User: The target is a CPXCG motif-containing cysteine-rich protein from unclassified Elusimicrobiota.

Target sequence: MKARPRRGAAGAEPKAEDAAQPRAEEWAEVPCPHCGEQFEVLVGADEDGSTRFEDCSVCCRTVSLHVTWDDGELLVEASRV

Starting antibody Fv: VH: QVQLVQSGAEVKKPGSSVKVSCKASGGSISTLIISWVRQAPGQGLEWMGWILPIRGLINYAQKFQGRVIITADESSNTAYMELNSLKSEDTAVYYCAKAIQYERGGKPPIFIFAFDIWGQGTMVTVSS VL: DIVLTQTPLSLPVSLGDQASISCRSSQSLLHSYASKFVHWYLQKPGQSPKLLIYKTSNRFSGVPDRFSGSGSGTDFTLKISRVEAEDLGVYFCSQLDLSLRVTFGAGTKLELK

Backbone model:
Amino acid sequence: MKARPRRGAAGAEPKAEDAAQPRAEEWAEVPCPHCGEQFEVLVGADEDGSTRFEDCSVCCRTVSLHVTWDDGELLVEASRV
Amino acid sequence: QVQLVQSGAEVKKPGSSVKVSCKASGGSISTLIISWVRQAPGQGLEWMGWILPIRGLINYAQKFQGRVIITADESSNTAYMELNSLKSEDTAVYYCAKAIQYERGGKPPIFIFAFDIWGQGTMVTVSS
Amino acid sequence: DIVLTQTPLSLPVSLGDQASISCRSSQSLLHSYASKFVHWYLQKPGQSPKLLIYKTSNRFSGVPDRFSGSGSGTDFTLKISRVEAEDLGVYFCSQLDLSLRVTFGAGTKLELK
Repeated sequence: MKARPRRGAAGAEPKAEDAAQPRAEEWAEVPCPHCGEQFEVLVGADEDGSTRFEDCSVCCRTVSLHVTWDDGELLVEASRV
Repeated sequence: QVQLVQSGAEVKKPGSSVKVSCKASGGSISTLIISWVRQAPGQGLEWMGWILPIRGLINYAQKFQGRVIITADESSNTAYMELNSLKSEDTAVYYCAKAIQYERGGKPPIFIFAFDIWGQGTMVTVSS
Repeated sequence: DIVLTQTPLSLPVSLGDQASISCRSSQSLLHSYASKFVHWYLQKPGQSPKLLIYKTSNRFSGVPDRFSGSGSGTDFTLKISRVEAEDLGVYFCSQLDLSLRVTFGAGTKLELK
């Protein structure tokens, strides 16, 4: 059994193979602005500068997700709606 | 392509209310972010609020909190903006506009809060 | 709320001139990824606003390449490389804040000298 990843899909960190190739999607952990718990979201490169809405997997309240790809770095922020 | 068509001009007395409609075609209103923006004569654009009906999300500009009610009716495919306790300074053209959105198969859509489609505007005149 | 300050408020030009319009945010947009970008609109007399540039630098569909947008942080610029008569009107910038509220700049009127 493998440890639960903290960034990206099934891994906590990109494997060397993943780091060498473009990715369509990447898992990120974000703190919920309502309950403070970390929850995982799957974000894609097509979301740069966009907003979408999800429910926190812990408290079920709706958050807005803001995704930015800045200089090859994925930055994800969850905010209250 | 989505189109937004608004209700006609209105003349109102101070202290009354107005309810402007914004009918969508070419798409379901329930999946759109619809914003309301007003413009007093000779003045700039002033954002009032937005609604995303399918998620029950509504957000109001602080200036209008308590006076504006934004709703949507899926059966008529129409969004509404109601402004209460009208004053002469509420005389303006009222626009509805939709945010850019990208549908993604099997995933929630993404939005950019840039307004790509605008209604034609509704003049509301408040005079005694 | 964030304040967007546009300068100048009035920009007299001759046709063929290069024009540059500034939009300055009261807060750095780099501190919030939700409000990292500005958007630009043109409103011609008697018309609804039309989107020109979204996410600071992306031309919307059908917008001529003489329009370009740039900037980051607090300072954003719209440039028109060669002004044509159809470009006259009022230009507005906008942004989304951390509370998902939209703010517009006061506008810049591009007009003939």

Reply: All structures and binding changes here are a model's predictions, not observations.

User: Numbering each chain sequentially, what do VH Phe111→Gln and VL Lys36→Ser do?

Reply: They are predicted to destabilize the complex. VH Gln111 keeps the backbone hydrogen bond to target Thr51 and still meets target Phe53, but a polar amide probably suits that ring less well. VL Ser36 loses the lysine's contact with target Thr68. The starting design remains the template, the best so far.

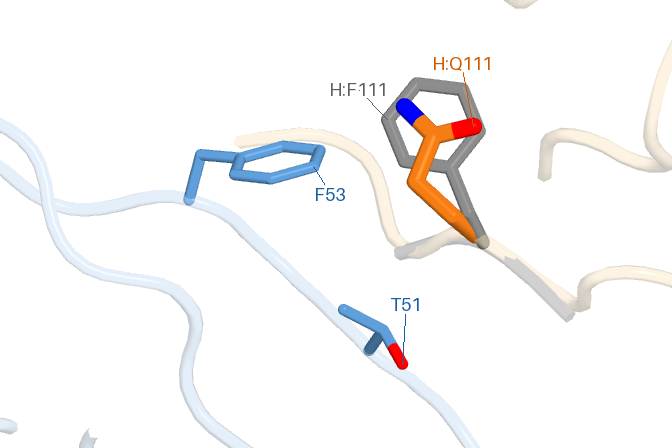
VH Phe111→Gln beside target Thr51 and Phe53, with the old side chain gray, the new one orange and the target blue. Only one of the repeated predictions is pictured each time, with dashes for its possible hydrogen bonds; some don't hold up in repeat predictions, and the text doesn't count them.

User: What about VH Arg104→Tyr, Phe111→Ser and Ile112→Leu, with VL Ala34→Ser?

Reply: Predicted affinity decreases. VH Tyr104 rests against target Asp46, giving up the salt bridge to Glu47, and VH Ser111 no longer reaches target Phe53. VH Leu112 keeps target Ser50, while VL Ser34 hydrogen-bonds to target His66. The lost charge and ring may outweigh that bond.

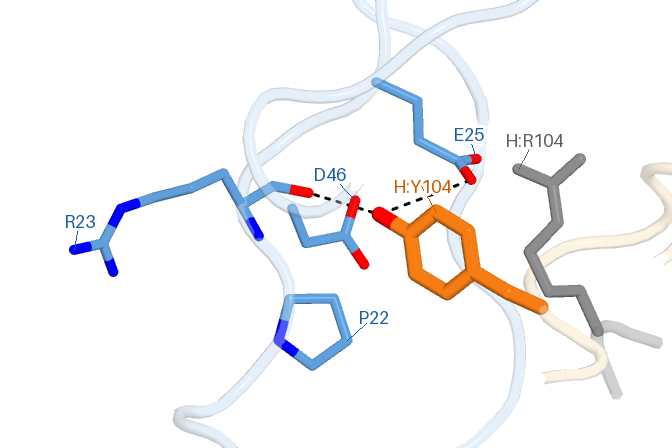
VH Arg104→Tyr, with the old binder overlaid on the new pose, near target Glu25 and Asp46.

User: And VH Ile33→Val with Phe111→Leu?

Reply: The pair is inferior by the score. The shorter VH Val33 loses target Phe53. VH Leu111 retains it, but VH Ile110 and Ile112 slip off target Ser50. Smaller side chains seem to loosen the fit.

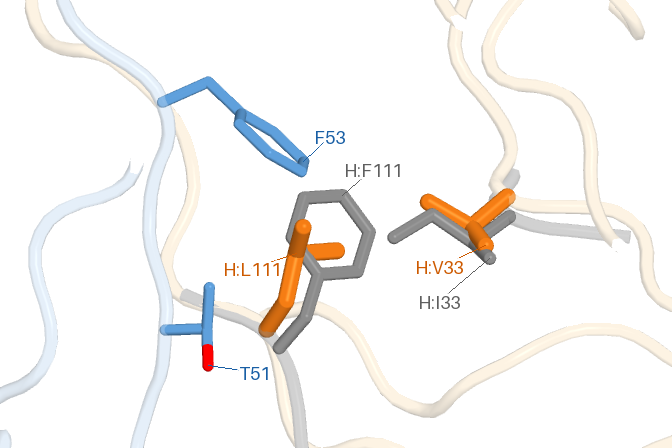
VH Phe111→Leu and Ile33→Val with target Thr51 and Phe53.

User: How do VH Ile110→Val and Phe113→Trp fare?

Reply: Predicted affinity holds about steady, so the template stays. VH Val110 still covers target Glu47, Ser50 and Arg52. VH Trp113 keeps its contact with target Thr51 and adds a hydrogen bond, without evident benefit.

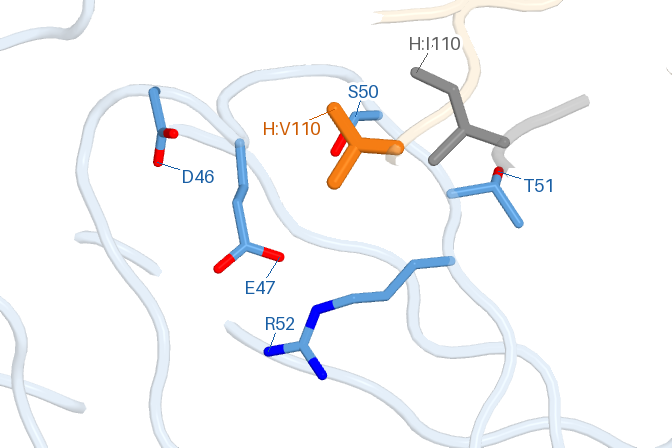
VH Ile110→Val near target Glu47, Ser50 and Arg52.

User: What happens with VL Tyr33→Phe and Leu100→Asp?

Reply: They are predicted to stabilize the complex, and this becomes the template. VL Asp100 trades packing on target Phe53 and His66 for hydrogen bonds to Ser64 and His66, plausible partners for a carboxylate. The VL ring at 33 moves from target Thr68 and Leu75 to Gly49, Ser50, His66 and Val67, with a backbone hydrogen bond to Glu77. Either mutation could be responsible.

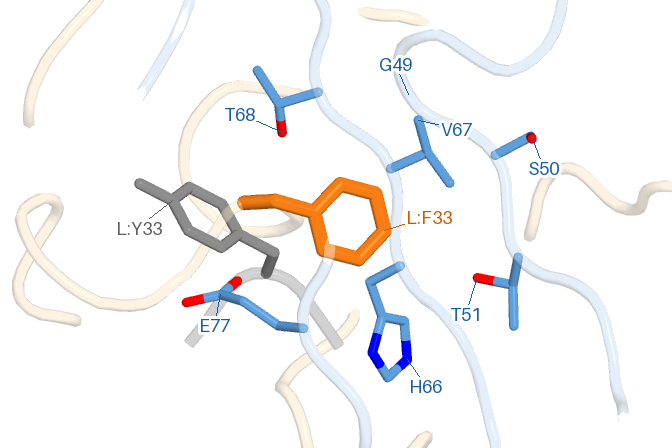
VL Tyr33→Phe among target Gly49, Ser50, His66, Val67, Thr68 and Glu77.

User: What of VH Ile58→Thr and Pro108→Ser?

Reply: The score is essentially unchanged, and neither is kept. VH position 58 has no lasting target contact either way, and both residues at VH 108 only graze target Arg52, Phe53 and Glu54.

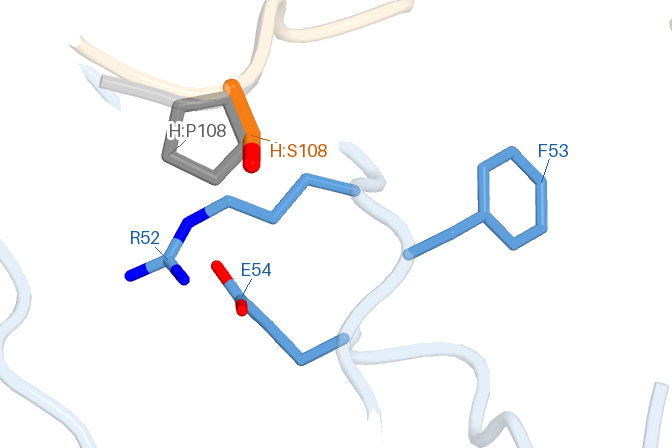
VH Pro108→Ser beside target Arg52, Phe53 and Glu54.

User: And VH Ile33→Tyr with VL Leu98→Asn?

Reply: That brings a large predicted loss. VH Tyr33 loses target Phe53. VL Asn98 keeps the backbone hydrogen bond to target Ser79 but not the leucine's packing on His66 and Glu77, so both chains give up contact.

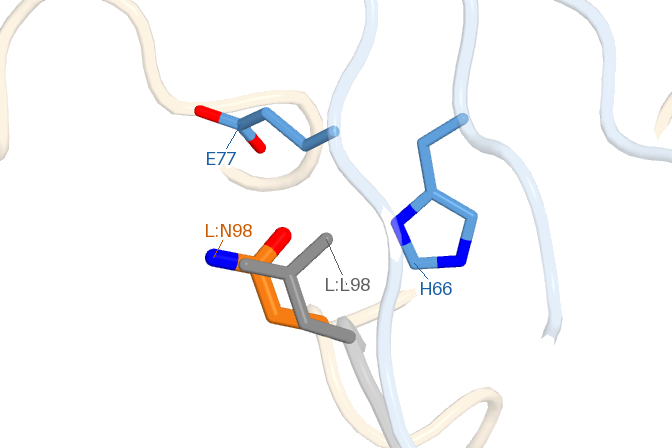
VL Leu98→Asn with target His66 and Glu77.

User: Suppose VH Ile33→Tyr comes with VH Ile110→Leu instead.

Reply: Predicted affinity is about level with the template, which stays. Here VH Tyr33 does lie against target Phe53, and VH Leu110 preserves the contacts with target Glu47, Ser50 and Arg52. The tyrosine can thus be tolerated, which casts suspicion on VL Asn98 in the previous trial.

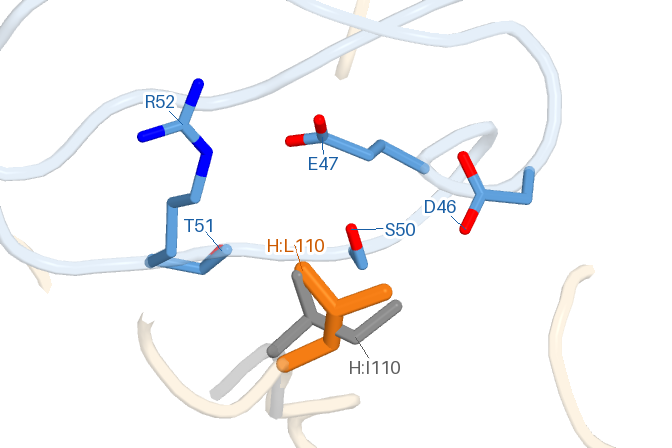
VH Ile110→Leu near target Glu47, Ser50 and Arg52.

User: What do VH Phe111→Pro and VL Leu98→Tyr give?

Reply: A predicted loss. Proline has no backbone NH, and VH Pro111 loses the hydrogen bond to target Thr51, while VH Ile110 leaves target Ser50 and Arg52. VL Tyr98 keeps the leucine's packing and hydrogen-bonds to target His66 and Glu77, apparently without compensating.

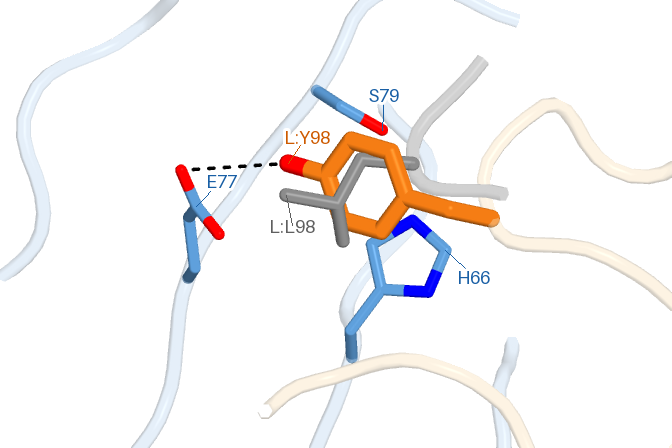
VL Leu98→Tyr with target His66, Glu77 and Ser79.

User: How about VH Phe111→Arg with VL Phe37→Asn, Lys55→Arg and Asp100→Leu?

Reply: The set is far inferior by the score. VL Leu100 replaces the hydrogen bonds to target Ser64 and His66 with packing. VL Asn37 swaps packing on target Asp48 and Gly49 for a hydrogen bond to the Gly49 backbone. Both arginines keep their predecessors' contacts, but VH Arg111 puts charge beside target Phe53, which VH Ile33 no longer touches. No single cause is isolated.

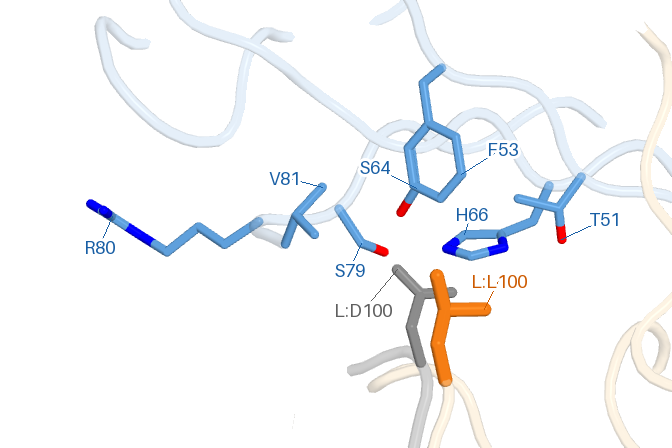
VL Asp100→Leu near target Thr51, Phe53, Ser64 and His66.

User: And VH Leu57→Thr and Ile112→Asn, with VL Lys36→Gln and Leu98→Gln?

Reply: Together they are predicted to destabilize the complex. VH Thr57 keeps target Val81 but loses Phe53 and Thr62, and VL Gln36 drops a salt bridge to target Asp70. VH Asn112 and VL Gln98 exchange packing for hydrogen bonds to target Ser50 and Glu77, respectively, which may gain little over bonding to water.

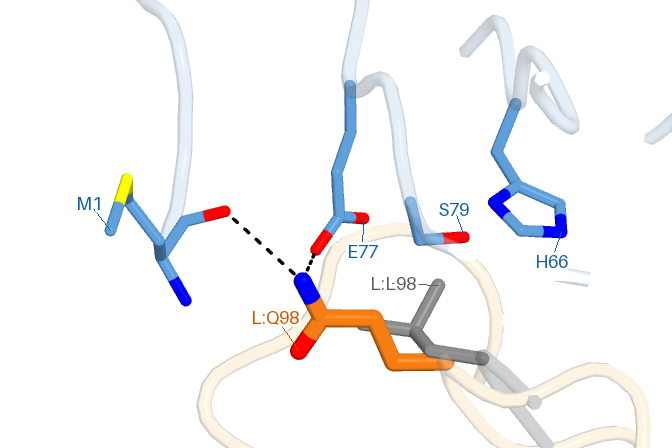
VL Leu98→Gln with target His66, Glu77 and Ser79.

User: What about VH Ile33→Trp and Arg104→Asn?

Reply: Predicted affinity decreases sharply. VH Asn104 cannot keep the salt bridge to target Glu47. VH Trp33 reaches target Thr51 as well as Phe53, but VH Phe113 loses Thr51, perhaps crowded out.

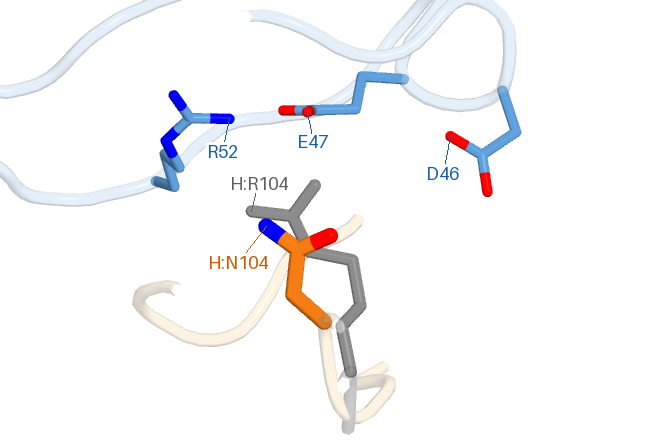
VH Arg104→Asn near target Asp46, Glu47 and Arg52.

User: Do VH Arg55→Tyr and VL Ser32→Phe change anything?

Reply: The predicted effect is negligible, and the template stands. VH Tyr55 stays against target Phe53 but loses a hydrogen bond to its backbone and the salt bridge to Asp55. VL Phe32 gains contact with target Leu75, possibly offsetting this.

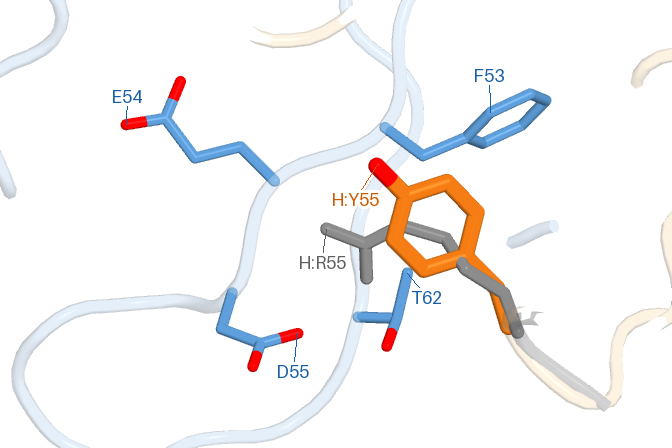
VH Arg55→Tyr beside target Phe53 and Asp55.

User: And VH Asn59→Asp with VL Leu96→Phe?

Reply: They are inferior by the score. VH Asp59 loses a faint contact with target Val81, while VL Phe96 settles against target His66. These contacts do not explain the result.

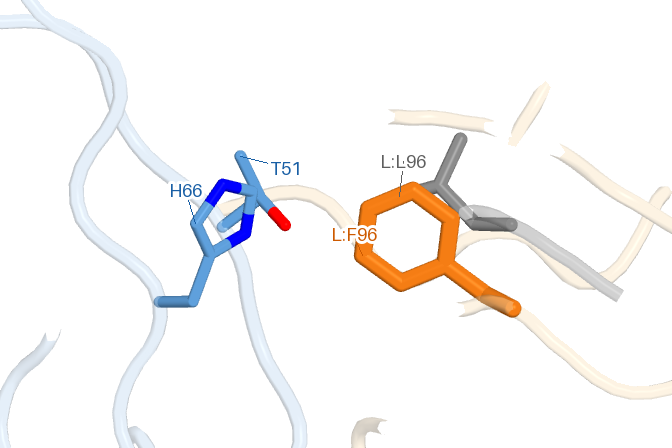
VL Leu96→Phe with target Thr51 and His66.

User: How do VH Arg55→Tyr, Leu57→Arg, Arg104→Leu and Phe113→Tyr perform?

Reply: They are predicted to destabilize the complex greatly. VH Leu104 forfeits the salt bridge to target Glu47, and VH Arg57 hydrogen-bonds to target Thr62 but leaves Phe53. VH Tyr113 keeps target Thr51. VH Tyr55 again loses its polar contacts, but was tolerated earlier, so positions 57 and 104 are likelier causes.

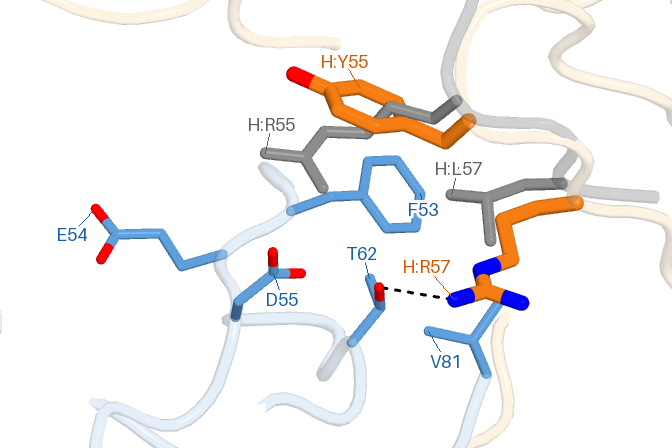
VH Leu57→Arg and Arg55→Tyr near target Phe53, Asp55, Thr62 and Val81.

User: What about VH Thr31→Lys, Gln101→Asp, Tyr102→Lys and Gly105→Pro?

Reply: This is a predicted gain and becomes the template. None of the old residues holds the target, and of the new ones only VH Lys102 brushes it, at Asp46. However, VH Arg104 adds a salt bridge to target Asp46, and VH Pro108 now lies against target Arg52. The effect may be indirect, with proline stiffening CDR-H3 and the lysines complementing an acidic target.

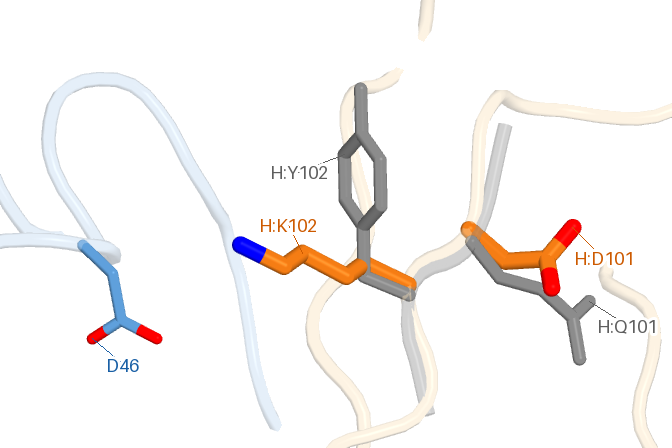
VH Tyr102→Lys and Gln101→Asp near target Asp46.

User: Which design is best overall?

Reply: That one, which is far superior to the start by the score and has a confidently predicted interface. It carries VL Tyr33→Phe and Leu100→Asp, plus VH Thr31→Lys, Gln101→Asp, Tyr102→Lys and Gly105→Pro. In this model, VL Phe33 sits back on target Thr68 and Leu75.

Final sequences: VH: QVQLVQSGAEVKKPGSSVKVSCKASGGSISKLIISWVRQAPGQGLEWMGWILPIRGLINYAQKFQGRVIITADESSNTAYMELNSLKSEDTAVYYCAKAIDKERPGKPPIFIFAFDIWGQGTMVTVSS VL: DIVLTQTPLSLPVSLGDQASISCRSSQSLLHSFASKFVHWYLQKPGQSPKLLIYKTSNRFSGVPDRFSGSGSGTDFTLKISRVEAEDLGVYFCSQLDLSDRVTFGAGTKLELK

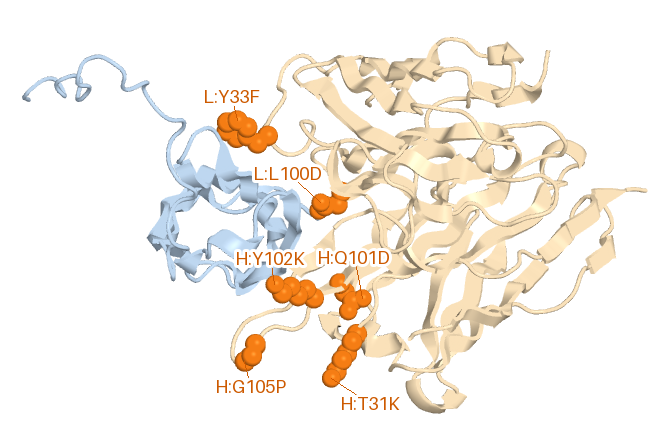
The final complex, with the target pale blue, the binder pale orange and side chains differing from the start as orange spheres.

User: What does this target want from a binder?

Reply: The predictions favor a hydrophobic pocket around target Phe53, formed by VH Ile33, Trp50, Leu52, Leu57 and Phe111, the last also bonding backbone to backbone with target Thr51. They favor positive charge at VH 104 facing target Asp46 and Glu47, and at VL 36 facing target Asp70. VL 100 appears to suit aspartate, for target Ser64 and His66, and VH 110 accepts valine, leucine or isoleucine.

They argue against replacing VH Phe111, Arg104 or Leu57, or VL Leu98 or Lys36: every trial doing so gives a predicted loss, though always with other mutations present. Above all, avoid trading established packing or salt bridges for an extra hydrogen bond without good partners.